# Minibinder mutations against a histidine kinase/HSP90-like ATPase domain

The target is a histidine kinase/HSP90-like ATPase domain-containing protein from a Clostridiales bacterium.

Target sequence: MKNRSEIRMPAGAGNILPLRLFFSGMATRAGLDVDDIEDVKAAVSEACVLLMAGAGGGELRITVESGDGLWAECAVEGYEEETFDADAAGMSRIILEALADEADFFDRDGKTERLSFKFRTRV

Starting binder: SEEYRRILKSFKRELKPLLRKSRRLQRKLAEGGDGEDDEAEEELAKTLQEIEDLAGRMMKFEKRYREANGDDDDDDDDDDDLDDQ

Backbone model:
Amino acid sequence: MKNRSEIRMPAGAGNILPLRLFFSGMATRAGLDVDDIEDVKAAVSEACVLLMAGAGGGELRITVESGDGLWAECAVEGYEEETFDADAAGMSRIILEALADEADFFDRDGKTERLSFKFRTRV
Amino acid sequence: SEEYRRILKSFKRELKPLLRKSRRLQRKLAEGGDGEDDEAEEELAKTLQEIEDLAGRMMKFEKRYREANGDDDDDDDDDDDLDDQ
Repeated sequence: MKNRSEIRMPAGAGNILPLRLFFSGMATRAGLDVDDIEDVKAAVSEACVLLMAGAGGGELRITVESGDGLWAECAVEGYEEETFDADAAGMSRIILEALADEADFFDRDGKTERLSFKFRTRV
Repeated sequence: SEEYRRILKSFKRELKPLLRKSRRLQRKLAEGGDGEDDEAEEELAKTLQEIEDLAGRMMKFEKRYREANGDDDDDDDDDDDLDDQ
């Protein structure tokens, strides 16, 4: 049985900590071990940085599913383009790819506006 | 595409432990308070440098592989190939 949760919040750095806490709980529920839970929290931080790079406001839309590990899809909507830091975005993408077992990125005009990642259980 | 995934997986295998190590060192320093561990600060700086170097190589690898296998409309990329160093 899949457990699916959705959350929306303003796209802003002040919401990274709440999201990390939410994902920590979801990762615990998915049965991930302590090291993997910390990796999920780090991946969430990088995803937020990546999605908000060059975004002027907007809304984060998060979907999380648990069942065979943890899968998440994160998107930013309703933003305006502002400053874009290609080096910072590239670093966040690489870190997220390294942490997650799977990661996919969906770009528009050179900016990531949606991504997904998956953490499998180690059992 | 299969060779790309193998090389990328190799980068990930090296990078993930470094990311975990840096996180442990950052936590240790935040909890210790009284600068009791200059060795931990030095090790963190070294670890962060290794992360930056490895991630940079990975990023360059992904970009070059995508350009060699993709149909990017980059008709003026030949300028970079003239720099034979």

All structures and binding effects here are computed, and only experiments could confirm them.

## E36K, A55L and M59L

In the binder's second helix, A55 touches target M91 and I94, and M59 touches target G90 and I94. Binder E36, in a loop, has no lasting contact. Together, these mutations are expected to reduce affinity sharply.

L55 adds target I95, L59 adds target D87 and M91, and binder K12 gains a salt bridge to target E97. K36 stays unengaged. These contacts don't explain the loss, and the starting sequence remains the working design.

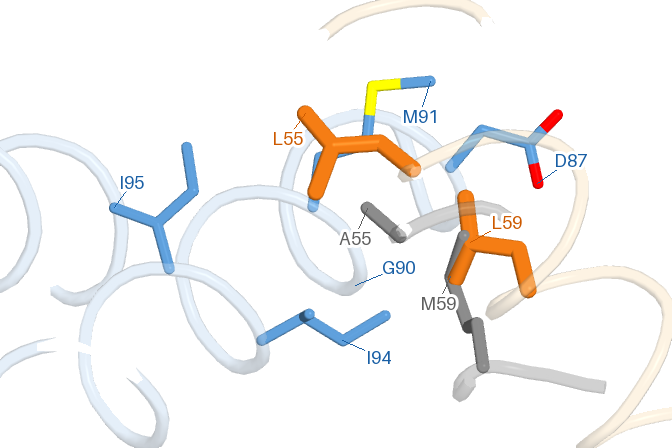
M59L and A55L near target D87, G90, M91, I94 and I95, with old side chains gray, new ones orange and target residues blue. Each close-up shows one of several predicted models, with close polar atoms joined by dashes; the text goes by what most predictions agree on, which may be fewer bonds.

## K16R, L19F and R27E

These positions lie in the binder's first helix. K16 forms a salt bridge with target D39 and a hydrogen bond to the target's L99 backbone. L19 rests against target I95 and L99, while R27 grazes target E38.

The variant scores far below the working design and has no reliable modelled placement. Larger side chains at 16 and 19 may fit poorly, and E27 could repel target E38, but their effects can't be separated here.

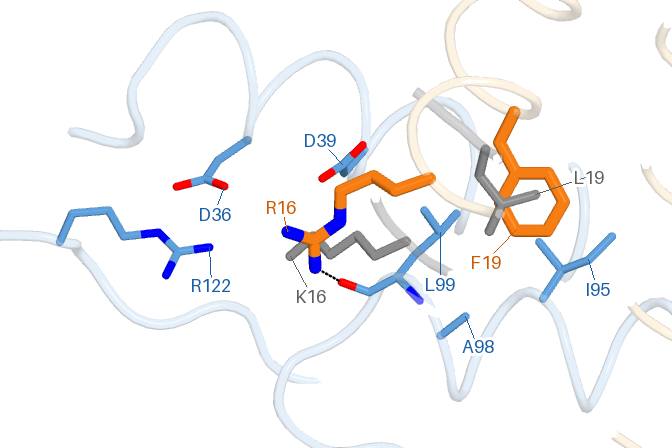
K16R and L19F with target D36, D39, I95, A98, L99 and R122.

## M59S

Binder M59 lies against target G90 and I94. With serine there, predicted binding is essentially unchanged. S59 keeps only the I94 contact, suggesting that methionine's extra reach contributes little in this design. The working design keeps M59.

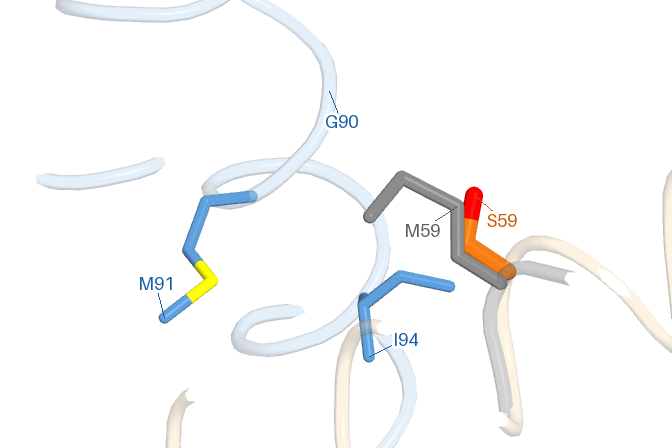
M59S beside target G90, M91 and I94.

## L29I

L29, in the binder's first helix, makes no consistent target contact. The variant scores about level with the working design. Isoleucine doesn't engage the target either, which likely explains the tie, and L29 stays.

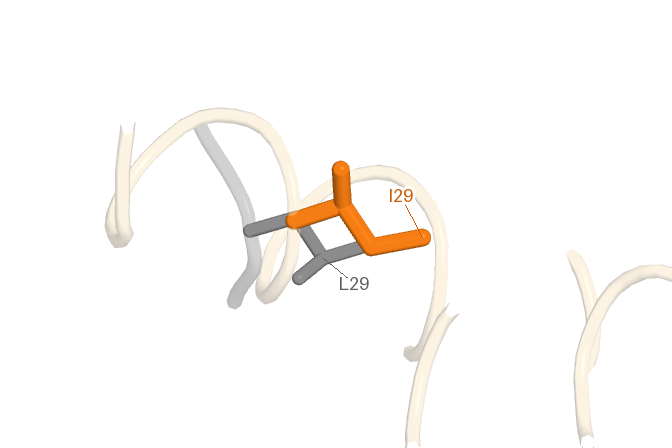
L29I, with no target residue close enough to draw.

## R23F, A55L and M58I

Binder R23 touches target E38 and forms a salt bridge with target D39. On the second helix, A55 meets target M91 and I94, and M58 meets that same I94. This combination is expected to enhance affinity and becomes the working design.

F23 gives up the salt bridge to lie against target A42 and L99. L55 adds target I95, and I58 keeps I94. Binder M59 now reaches target D87 and M91, while binder K16 loses its backbone hydrogen bond. Burying more nonpolar surface plausibly outweighs the lost polar contacts, though no single mutation can take the credit. A55L also appeared in the first variant, so it is evidently tolerable in the right company.

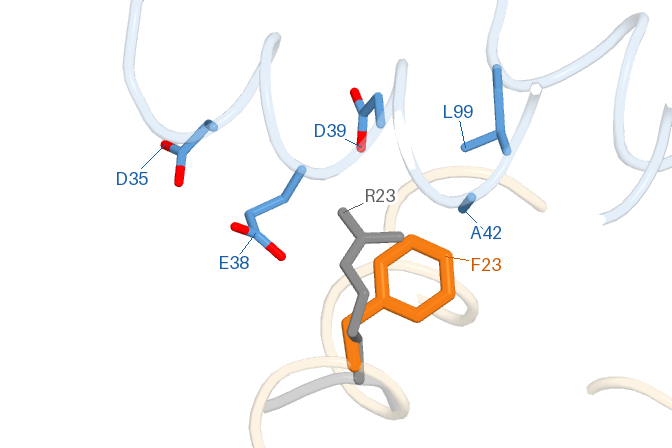
R23F with target D35, E38, D39, A42 and L99.

## L19R

Binder L19 sits against the hydrophobic target residues I95 and L99. Arginine reduces predicted binding drastically, leaving the binder without a dependable pose. The likely cause is the cost of pushing a long, charged side chain into a greasy patch. L19 is retained.

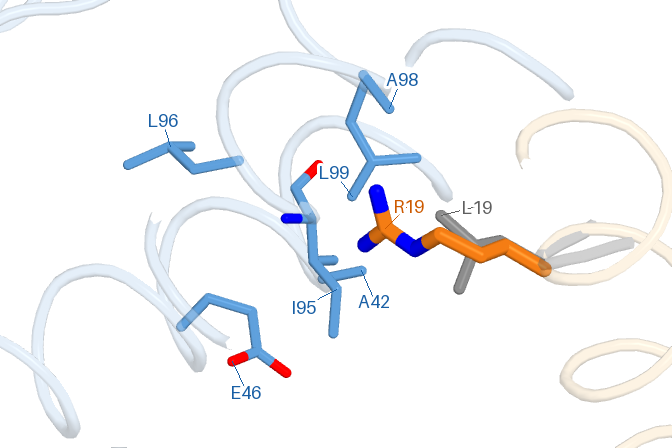
L19R overlaid on the earlier design's pose, with target A42, E46, I95, L96, A98 and L99.

## L19F, F23E and E62P

Binder L19 contacts target I95 and L99, and F23 contacts target A42 and L99. In the working design, E62 on the second helix pairs with target R93 while lying near the similarly charged target E97.

This variant scores far below the working design, and its position on the target is uncertain. Each change is suspect: F19 adds bulk, E23 brings charge to a nonpolar spot near acidic residues, and P62 removes a salt bridge and may disrupt the helix. None is kept.

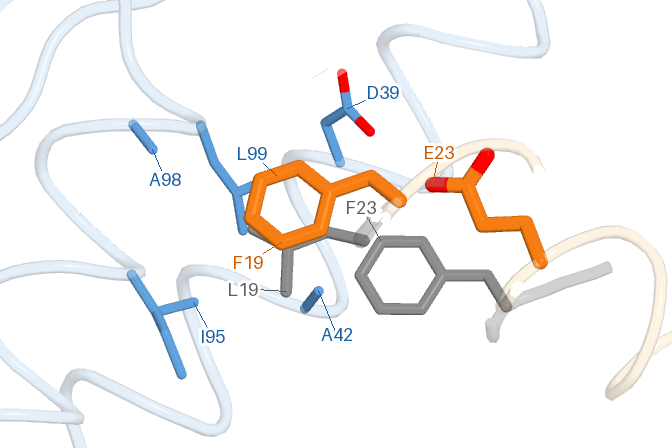
F23E and L19F overlaid on the earlier design's pose, with target D39, A42, I95, A98 and L99.

## R20H

R20, on the binder's first helix, touches target D35 and forms salt bridges with target D36 and D39. Predicted binding holds about steady with histidine. H20 leans against D39 and hydrogen-bonds to it, so the salt bridges appear replaceable. The working design keeps R20.

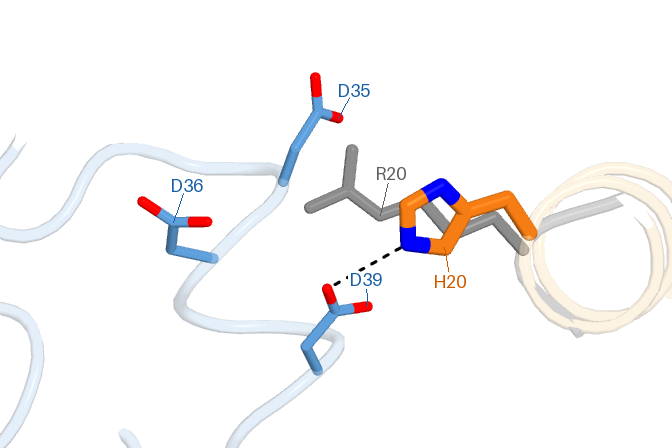
R20H facing target D35, D36 and D39.

## R20Q

Glutamine now replaces the same arginine facing target D35, D36 and D39. The mutation is expected to reduce affinity, so R20 stays.

Q20 touches and hydrogen-bonds to target D39, much as histidine does. Binder K16 regains its hydrogen bond to target L99, and binder K12 comes near the positive target R93. Lost charge alone can't be the reason, since histidine is also mostly neutral, and the contacts don't clearly explain the difference.

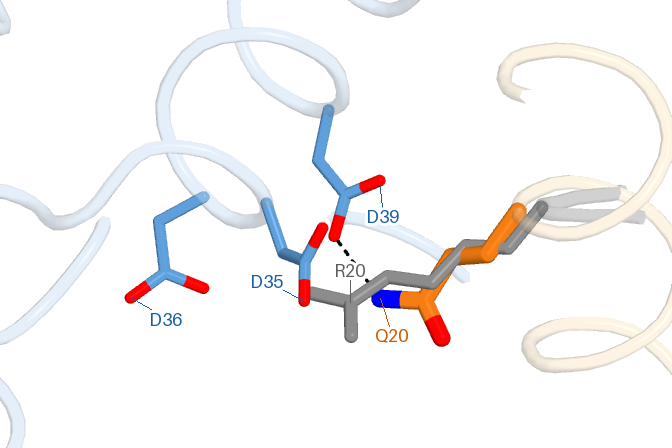
R20Q facing target D35, D36 and D39.

## R20K, F23L and E62M

Binder R20 bridges target D36 and D39, F23 covers target A42 and L99, and E62 pairs with target R93. Predicted binding is greatly reduced, and the variant is dropped.

K20 bridges only D39, L23 touches D39 and A42 but misses L99, and M62 merely brushes target I94. Elsewhere, binder K16 loses target D39 and touches A98, binder R27 switches from target E38 to D35, and binder L55 loses target M91. The penalty may reflect these accumulated losses.

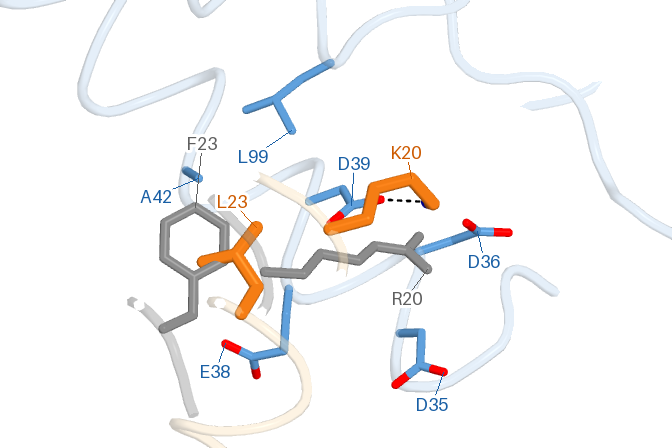
F23L and R20K with target D35, D36, E38, D39, A42 and L99.

## K16R

Binder K16 pairs with target D39, close to the positive target R122. Although the swap preserves charge, it scores far below the working design.

R16 forms salt bridges with both target D36 and D39, while binder M59 loses target I94. The bulkier headgroup may disturb how the helices sit, but the contacts hardly account for so large a drop. An added salt bridge is no guarantee of better predicted binding, and K16 stays.

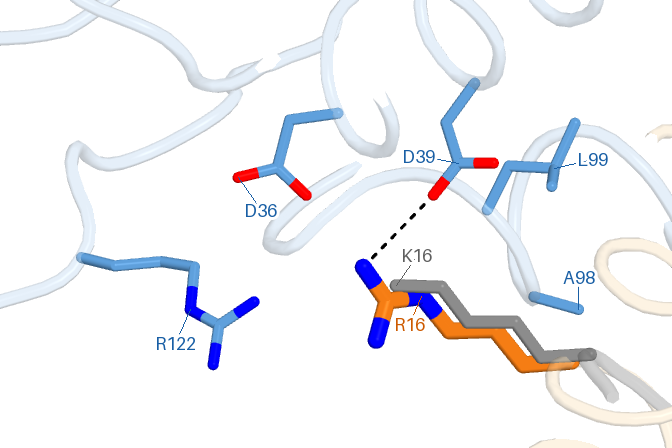
K16R with target D36, D39, A98, L99 and R122.

## L15N, L19M and R20K

Along the binder's first helix, L15 touches target A98, L19 touches target I95 and L99, and R20 engages target D35, D36 and D39. These mutations are expected to reduce affinity severely, and no trustworthy pose emerges.

Asparagine makes a hydrophobic contact polar, methionine changes the shape at 19, and lysine offers fewer hydrogen bonds than arginine. Any of these could contribute, and all are discarded.

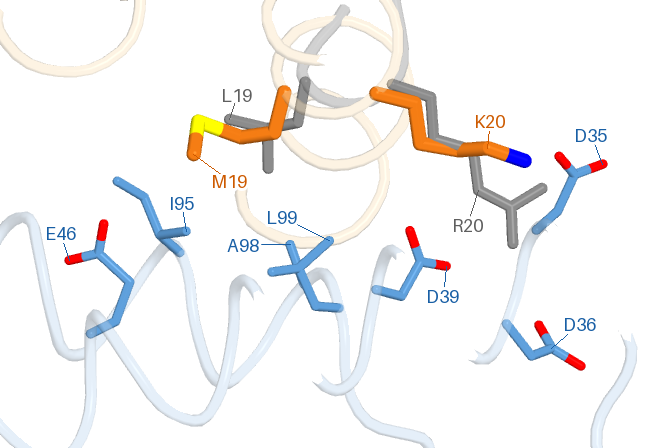
R20K and L19M overlaid on the earlier design's pose, with target D35, D36, D39, E46, I95, A98 and L99.

## K12L

K12, in the binder's first helix, lies against target E97 and A98 and forms a salt bridge with E97. Leucine scores above it, and K12L joins the working design.

L12 touches the same residues without the charge pair. An exposed salt bridge often contributes little, so leucine probably gains by covering A98 and the aliphatic part of E97. Because this mutation comes alone, the predicted gain belongs to it.

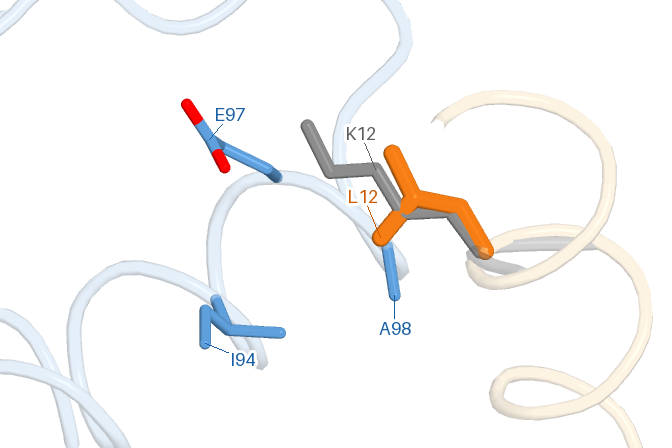
K12L beside target I94, E97 and A98.

## L8K, L18I and M59L

Binder L8 and L18, both in the first helix, have no persistent target contacts, while M59 currently touches target D87 and M91. Predicted binding is improved, and all three mutations enter the working design.

K8 forms a salt bridge with target E97, despite the nearby positive target R93. L59 touches target D87, G90, M91 and I94, and binder K63 gains a salt bridge to D87. I18 stays out of contact. New charge pairs and broader packing could both help, but neither is isolated. With A55L and M59L now both accepted, E36K becomes a suspect in the first variant, although the surrounding sequence also differs.

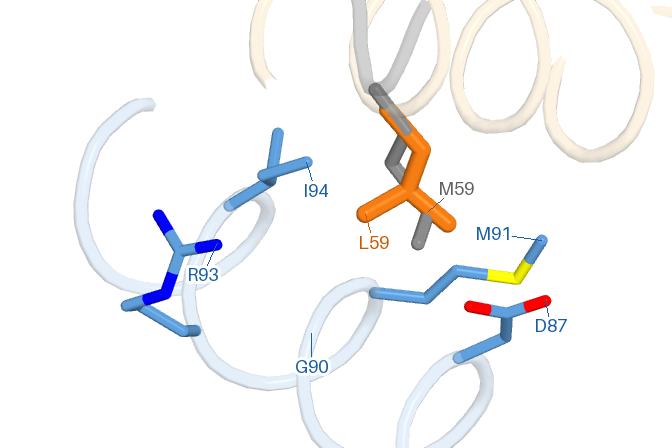
M59L with target D87, G90, M91, R93 and I94.

## E2R

E2, near the binder's N-terminus, doesn't engage the target. Reversing its charge leaves predicted binding about the same. R2 finds no partner either, probably because it is too distant, and the mutation isn't adopted.

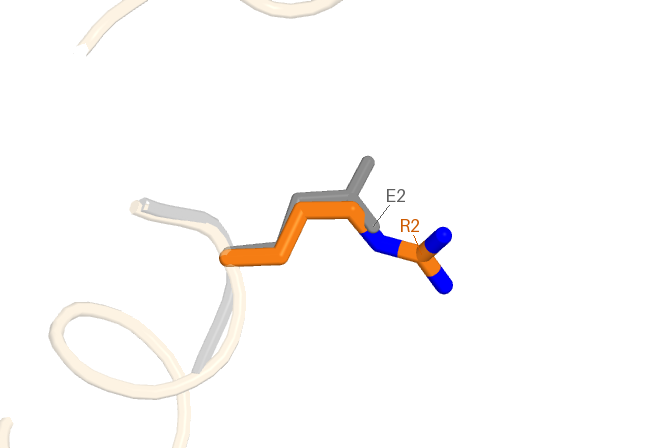
E2R, with no target residue within drawing range.

## R64A

R64 sits in the binder's second helix without a stable target contact. The alanine variant scores roughly even with the working design. A64 also makes no contact, suggesting this side chain matters little to the interface. R64 remains.

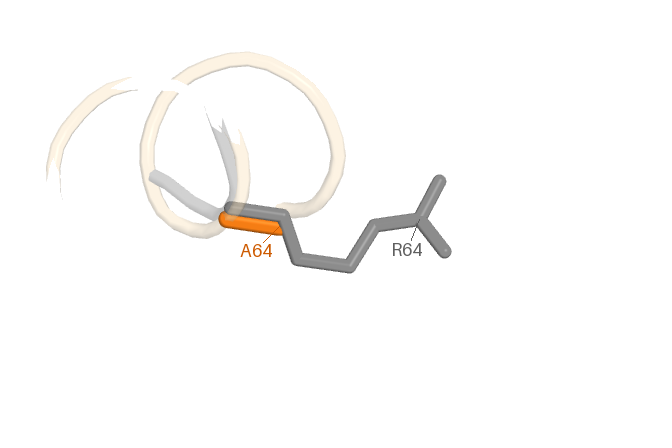
R64A, with no target residue near enough to show.

## L12Y, K16F and I58V

Binder L12 covers target E97 and A98, K16 pairs with target D39, and I58 touches target I94. A large reduction in affinity is expected, and the binder can't be placed with confidence.

F16 cannot form the salt bridge, Y12 may crowd its site, and V58 has less reach. Their separate contributions are unknown, and the working design stands.

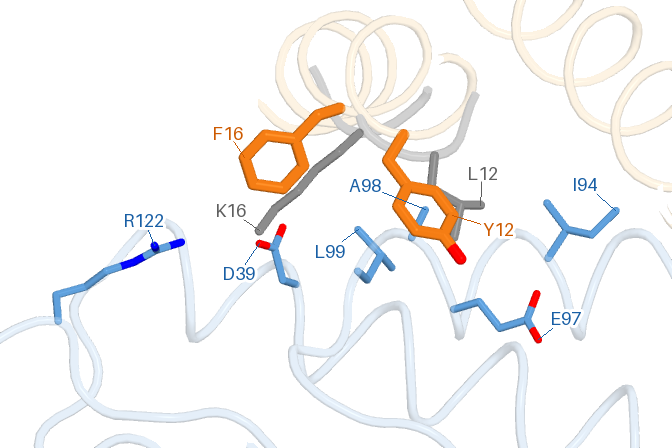
K16F and L12Y overlaid on the earlier design's pose, with target D39, I94, E97, A98, L99 and R122.

## L19F

Here phenylalanine alone replaces binder L19, which rests on target I95 and L99. The variant scores far below the working design and is not kept.

The binder settles differently, with F19 touching target M91, I94, I95 and A98 but no longer L99. Binder K16 and F23 pick up target L99 and I95, respectively, while binder L15 loses target A98 and binder L55 loses target I95. The ring seems too large for the original arrangement, consistent with the poor predictions for every variant that changes L19.

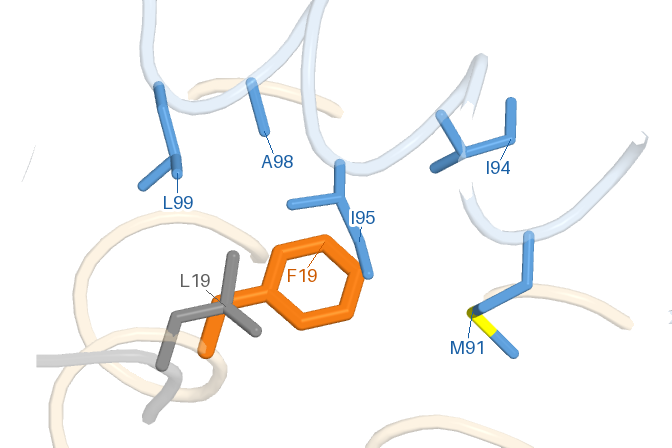
L19F with target M91, I94, I95, A98 and L99.

## The final design

The best design carries L8K, K12L, L18I, R23F, A55L, M58I and M59L. It scores far above the starting binder, and its interface is predicted with confidence.

Final binder: SEEYRRIKKSFLRELKPILRKSFRLQRKLAEGGDGEDDEAEEELAKTLQEIEDLLGRILKFEKRYREANGDDDDDDDDDDDLDDQ

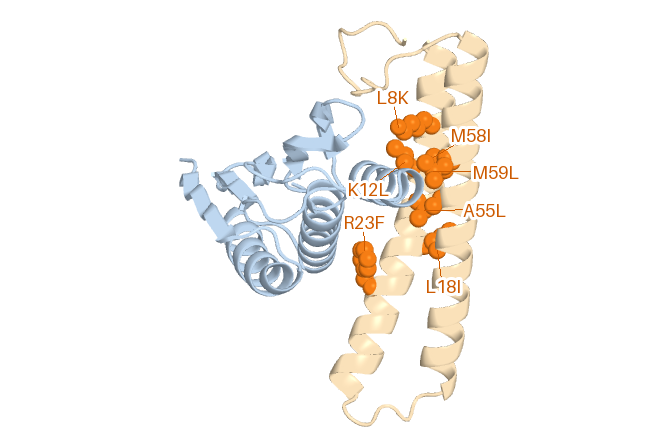
The final complex, with the target pale blue, the binder pale orange and side chains that differ from the start as orange spheres.

## What this target wants from a binder

The predictions favor well-fitted hydrophobic side chains over target M91, I94, I95, A98, L99 and A42. Leucine is preferred at binder 19, and beats lysine at 12. L15, F23, L55, I58 and L59 complete this surface, although their individual contributions are unresolved and position 59 tolerates serine in the starting design.

Around that patch, the favored design matches the target's charges. Binder K16 and R20 face the acidic stretch around target D39, with lysine strongly preferred to arginine at 16 and histidine an acceptable alternative at 20. Binder K8, R27, E62 and K63 pair with target E97, E38, R93 and D87, respectively.

The predictions argue against charge or aromatic bulk at binder 19, arginine at 16 and glutamine at 20, and the substitutions tried at 2, 29 and 64 offer no gain. Overall, they favor side chains that fit the hydrophobic patch without displacing their neighbors, even at the cost of a salt bridge.